Editing a helical minibinder against an Acidobacteriota DUF3501 protein

The starting design is a 68-residue minibinder that lays two helices across its target, a DUF3501 family protein from Acidobacteriota.

Target: MNLVFDPATELARYETRQALLGRQAALRLELAEGITFQPETAESVEDQVVETLWAEGLTLETAPAEDVVEARASFAVLAPRREHGGRSVVATLFLGFPDAVRDAKLAALQRFPDQLRLELSDGSLAAPAVDRGAAGPEDRLPAVLALRFFLPDGCRIAALVSNHAVVPGRWSAPPTWDAWPS

Starting design: MRDALRRIDEAEQKYIEFRFDNKSESYRKFYDALRNGDDLDEARKLYRELRSAARDYYSFFRRFFRNR

Predicted structure:
């Protein structure tokens, strides 16, 4: 069940993905060195599904239906969801530090994910449901977390806010975030 | 315990690398070899290495987040 290596196909795939990766980058905020806030969209979720299948030598067209369903289930935690009175969206928080300083940096960022807020157009603050996954010990912050924010109908996102002592700030929502909740 | 934590750290770093396409050395080496076109056998070797690395990173995500 392995994809036959075809250089032209792989190069075309790379070139096609560059536009998509550019759209993902246009949503991204660098909050501080090594700290990245990445909004996830239906497109970014689908890209991860496609990449997972590709790594196993499959495509959406060639994979057994069960493999596609399982790949989609794996990334459902990142997918936007329609909910009563609004919708919820996800951003992945990346805490990418060099090996030599990682433990110290992560220790200093205790509670940082829980102290992020989306400032909404009505002036209210939306707190995230933080998904830290099952990896690692409970007293150590993982380097990859999913943050789910509920957005009431009619509200737009004005900014991301942090009152954390180590990484305080307010980052105005870039115009690209108008497409994040859709 | 320390070895298990190191494996978790490595898996997380792999995931970060593959979400930002320009940070993976394996990714850059493979696509540079494809564009040059001079050594198909080297490109094929790098392709296998890249896919193996990608399997490792998506395996981490699926194990630790899917059950939510």
């Amino acid at each position: 069940m392995n994809l036959v290596f075809d250089p032209a196909t792989e190069l075309a795939r790379y070139e096609t993905r560059q536009a998509l990766l550019g759209r993902q980058a246009a949503l991204r905020l660098e909050l501080a060195e090594g700290i990245t806030f990445q909004p996830e969209t239906a497109e970014s979720v689908e890209d991860q599904v496609v990449e997972t299948l590709w790594a196993e030598g499959l495509t959406l067209e060639t994979a057994p239906a069960e493999d596609v369903v399982e790949a989609r289930a794996s990334f459902a935690v990142l997918a936007p969801r329609r909910e009563h009175g609004g919708r919820s969206v996800v951003a992945t928080l990346f805490l990418g530090f060099p090996d030599a300083v990682r433990d110290a940096k992560l220790a200093a960022l205790q509670r940082f994910p829980d102290q992020l807020r989306l400032e909404l157009s009505d002036g209210s603050l939306a707190a995230p449901a933080v998904d830290r996954g099952a990896a690692g010990p409970e007293d150590r912050l993982p380097a990859v977390l999913a943050l789910r924010f509920f957005l009431p109908d009619g509200c737009r996102i004005a900014a991301l806010v942090s009152n954390h002592a180590v990484v305080p700030g307010r980052w105005s929502a870039p115009p690209t975030w108008d497409a994040w909740p859709s | 315990m320390r070895d298990a934590l190191r494996r978790i750290d490595e898996a997380e770093q792999k995931y970060i690398e593959f979400r930002f396409d320009n940070k993976s050395e394996s990714y850059r080496k493979f696509y540079d070899a494809l564009r040059n076109g001079d050594d198909l056998d080297e490109a094929r070797k790098l392709y296998r290495e890249l896919r193996s690395a990608a399997r490792d990173y998506y395996s981490f995500f699926r194990r630790f987040f899917r059950n939510r």

The first helix runs from target R140 and V144, past F94, to Y14 and F5. The second returns over target W54 and F75 to the loop around G133. All structures and binding outcomes here are computational estimates, and none has been measured.

1. The R44H, R66F variant is predicted to bind about as well as the start, which remains the incumbent. On the second helix, H44 still rests on target F5. F66 trades a salt bridge to target E70 and packing on A73 and S74 for contact with V77, possibly an even exchange.

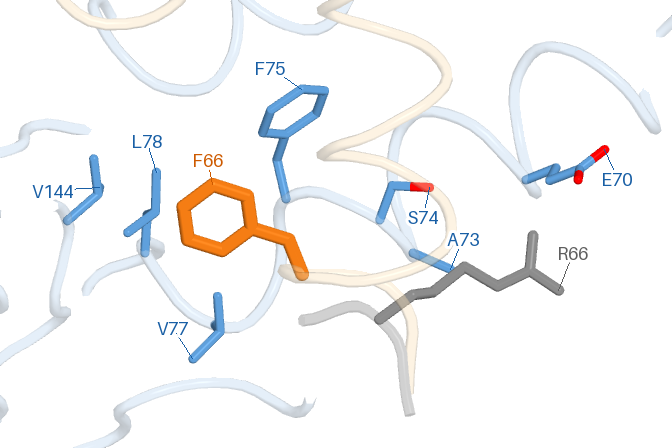
R66F near target E70 and V77, with the old side chain gray, the new one orange and target residues blue. Here and below, any dashes link polar atoms that lie close in one sampled model; the description keeps to bonds found in a majority of the models.

2. In this model, D9E, E12V and R44M leave binding roughly unchanged. On the first helix, E9 keeps the salt bridge to target R140 but only packs on R102, while V12 cannot hydrogen-bond to the target A143 backbone. M44 still meets target F5. Nothing carries forward.

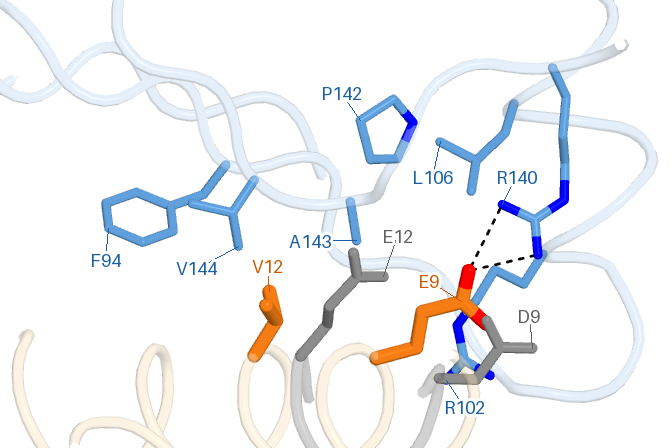
D9E and E12V beside target R102, R140 and A143.

3. If the binder takes on I8T, F20L and Y27F, its predicted engagement is preserved, and the incumbent stays. T8 and F27 lose touch with target A135 and Y14 respectively, suggesting those contacts matter little here. L20 covers target R28, T36 and F94 as phenylalanine does.

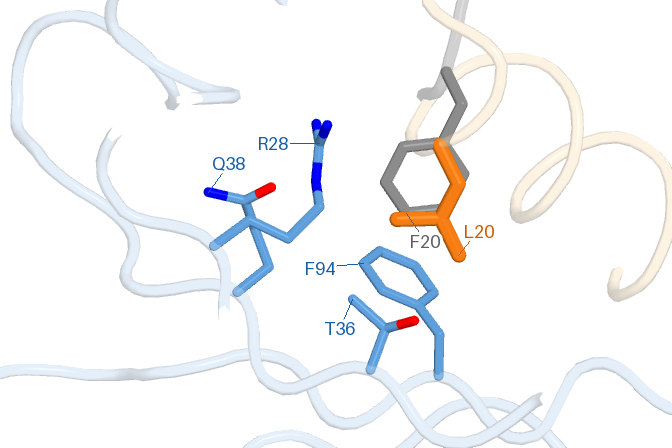
F20L against target R28, T36 and F94.

4. The computed affinity of the F20L, Y47Q, F64L variant comes out about even with the incumbent, which stands. Q47 only grazes target F5, E10 and W54, where tyrosine packs. L20 keeps its partners, and L64 retains the bond to target A134, which joins two backbones and needs no ring.

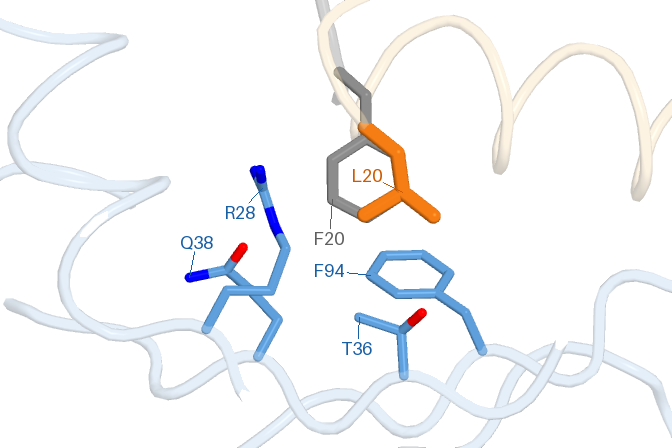
F20L with target R28, T36, Q38 and F94.

5. The D9E, F64H variant is predicted to bind better and becomes the incumbent. Near the second helix's end, H64 adds hydrogen bonds to the target backbone at R132, A135 and V144. A polar ring plausibly suits this exposed backbone better than phenylalanine or leucine. E9 keeps both salt bridges, however, and may share the credit.

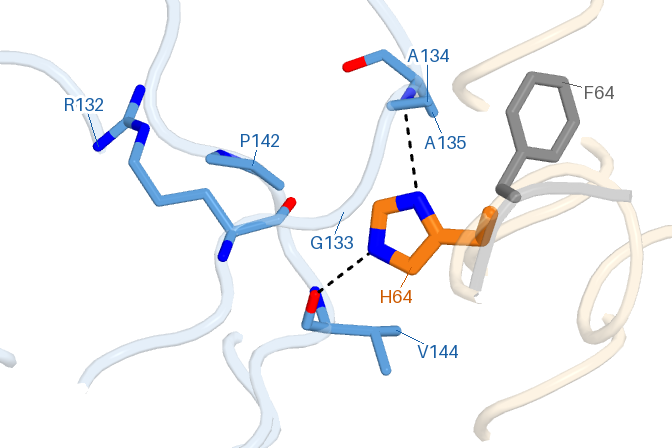
F64H among target R132, A134, A135 and V144.

6. Modelling suggests that E12Q, A54L and R66Y improve binding, and all three carry forward. Midway along the second helix, L54 packs against target E51 and W54, apparently filling space that alanine leaves open. Y66 replaces the salt bridge to target E70 with a hydrogen bond and packing. Q12 gives up a salt bridge to target R140 but still bonds to the A143 backbone.

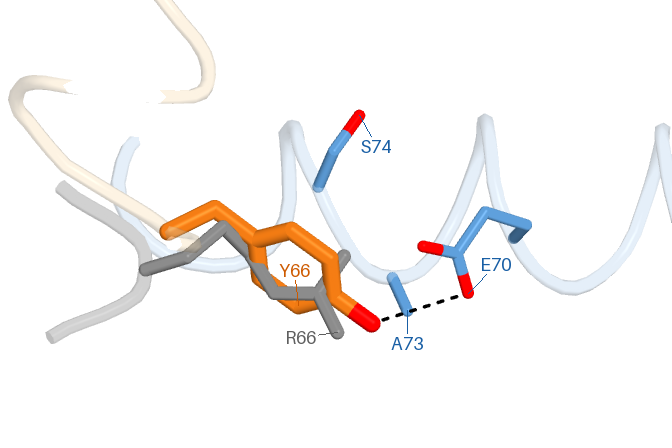
R66Y alongside target E70, A73 and S74.

7. With L34F, H64D and R68G, engagement is expected to be severely impaired. D64 loses histidine's packing and its bonds to the target A134 and V144 backbone, and G68 loses the salt bridge to target D131. F34 drops target E10. The damage at the binder's tail looks the likelier cause, though no edit is isolated.

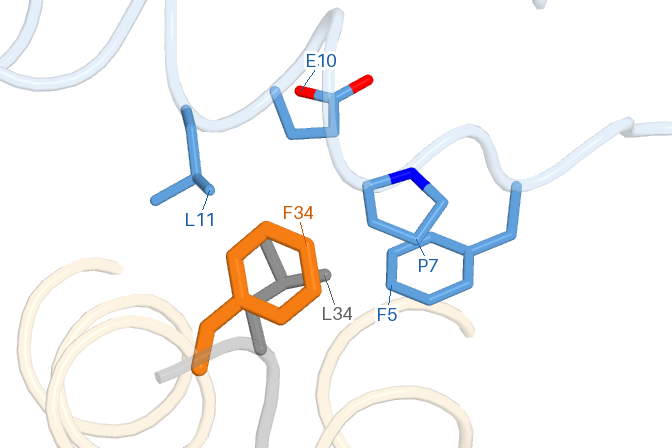
L34F facing target F5, P7, E10 and L11.

8. Set against the incumbent, the predicted affinity of Q12W, I16V and R51Y comes out far behind. W12 forfeits the bond to target A143, and the shorter V16 reaches target F94 but no longer A143 or V144. Y51 touches more residues yet loses a bond to the target W54 backbone. Extra bulk seems a poor substitute for these interactions.

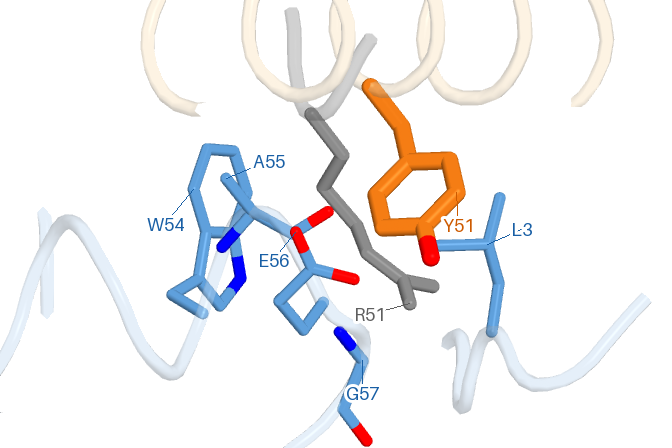
R51Y near target L3, W54, A55 and E56.

9. The Q12L, F20L, R44L variant binds worse in the model. L20 and L44 keep their partners, whereas L12 shifts to target V144 and loses the A143 backbone bond. That makes position 12 the suspect, although variant 2 tolerates valine there, so any cost probably depends on the surrounding sequence.

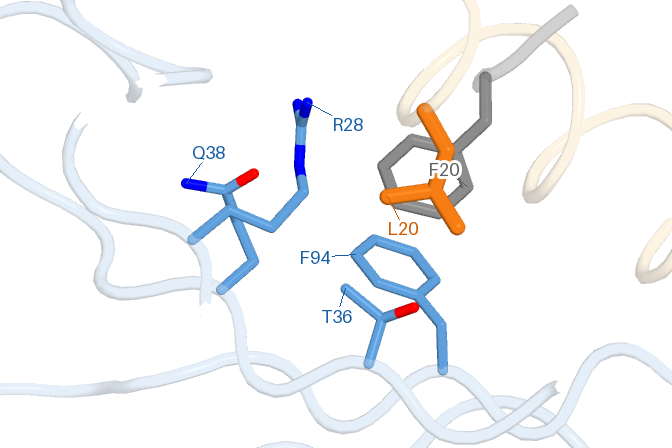
F20L beside target R28, T36 and F94.

10. In this model, L54Y and R55F leave the binder much worse at binding. Y54 loses leucine's packing on target E51 and W54, perhaps because the ring is too large for the space. F55 still lies against target A55 and E56 but cannot supply arginine's hydrogen bond to the A55 backbone.

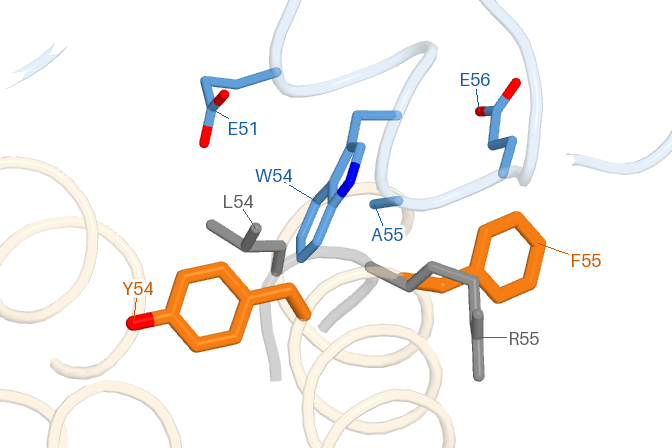
L54Y and R55F opposite target E51, W54, A55 and E56.

11. If the binder takes on F20L, D21N and Y47Q, its predicted engagement is enhanced, giving a new incumbent. Q47 packs against target F5 and W54 and hydrogen-bonds to E10, which tyrosine by now only touches. L20 keeps its contacts, and N21 makes no lasting ones. Since F20L and Y47Q bring no gain in variant 4, the changed background or the charge removed at 21 may matter.

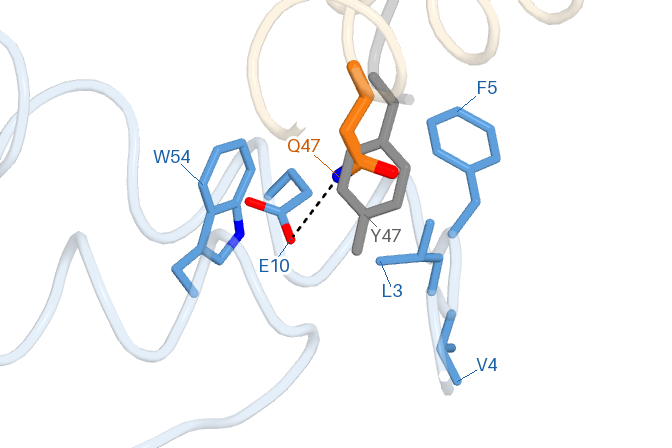
Y47Q with target F5, E10 and W54.

12. The computed affinity of the R35Y, R44Y, F65W variant falls far behind the incumbent's. Late in the first helix, Y35 loses arginine's hydrogen bond and packing with target Y14. Y44 stays on target F5, and W65 keeps every partner except target D131. Tryptophan may crowd its site, but the contacts do not fully explain so large a drop.

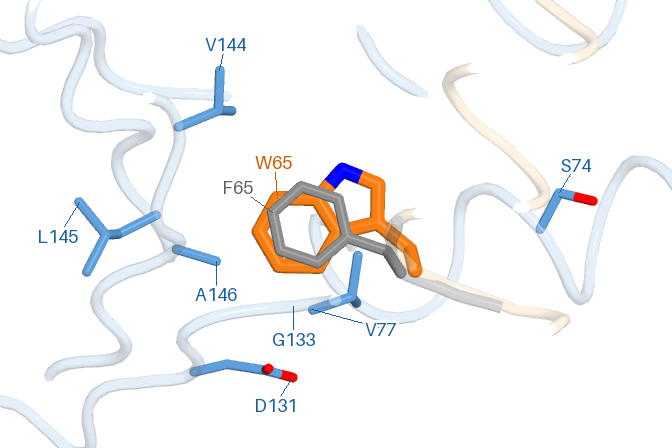
F65W among target V77, D131, V144 and L145.

13. The D38A, R44L, Y58F variant is predicted to bind worse. F58 retains tyrosine's packing but lacks the hydroxyl that bonds to target E51, a plausible cause. Binder loop position 38 stays off the interface and L44 still meets target F5, though R44L also appears in the weaker variant 9 and cannot be cleared.

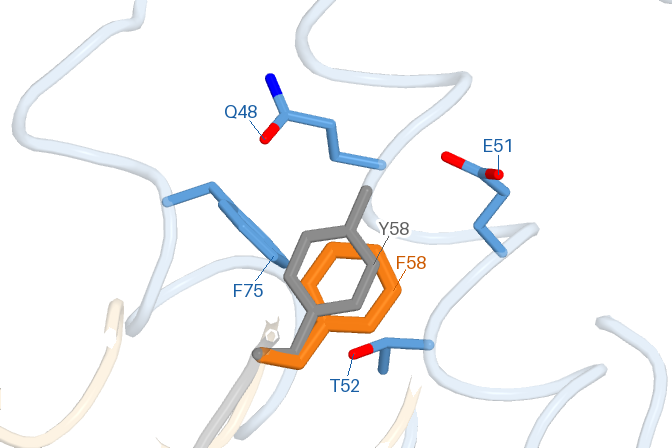
Y58F against target Q48, E51, T52 and F75.

14. As modelled, Y15V, R19L and F61T weaken binding. V15 no longer reaches target F94 and V144, and L19 loses the salt bridge to target E40. T61 largely vacates the hydrophobic patch of target F75, V77 and L78. Any of these shortened side chains could be responsible.

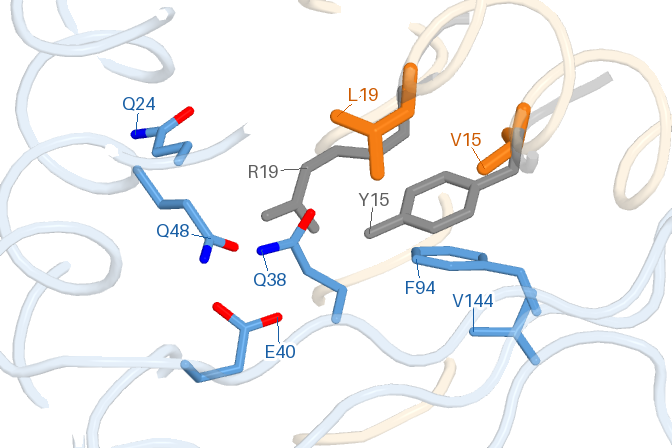
R19L and Y15V near target E40, F94 and V144.

15. With R19H, Y27Q and Y31R, predicted engagement is impaired. H19 loses the target E40 salt bridge, as L19 does, hinting that length and charge matter there. Q27 leaves target R17, L21 and E51 for Y14. R31 keeps target Y14 but swaps R17 for L11, perhaps through charge repulsion.

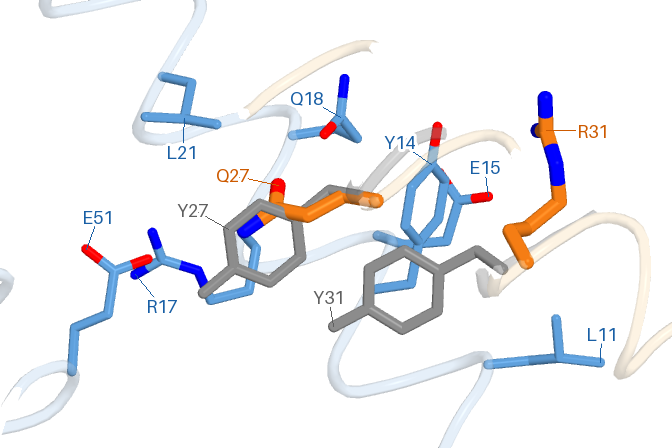
Y27Q and Y31R beside target Y14, R17, L21 and E51.

The best design is variant 11, which is predicted to bind far better than the start. It carries D9E, E12Q, F20L, D21N, Y47Q, A54L, F64H and R66Y.

Final design: MRDALRRIEEAQQKYIEFRLNNKSESYRKFYDALRNGDDLDEARKLQRELRSALRDYYSFFRRHFYNR

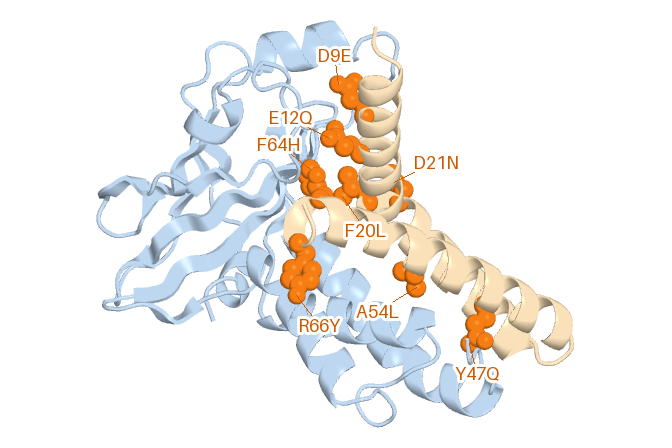
The final complex, with the target pale blue, the binder pale orange and side chains that differ from the start as orange spheres.

Because the edits come in groups, the preferences at single positions are inferences. The predictions favor well-fitted hydrophobic packing: binder Y15 and I16 on target F94 and V144, binder L54 on target W54, and binder F61 and F65 around target V77. Binder position 20 accepts leucine or phenylalanine.

Around that packing, they favor polar groups that reach the target's backbone, from binder Q12, R51, R55 and H64. They also favor partners for the target's acidic side chains: binder R19 for E40, Y27 and Y58 for E51, Q47 for E10, Y66 for E70 and R68 for D131.

The predictions weigh against combinations that put larger rings at binder positions 12, 54 or 65, shrink 15, 16 or 61, place an acid at 64, or remove the hydrogen bonds made by binder R35, R55 and Y58.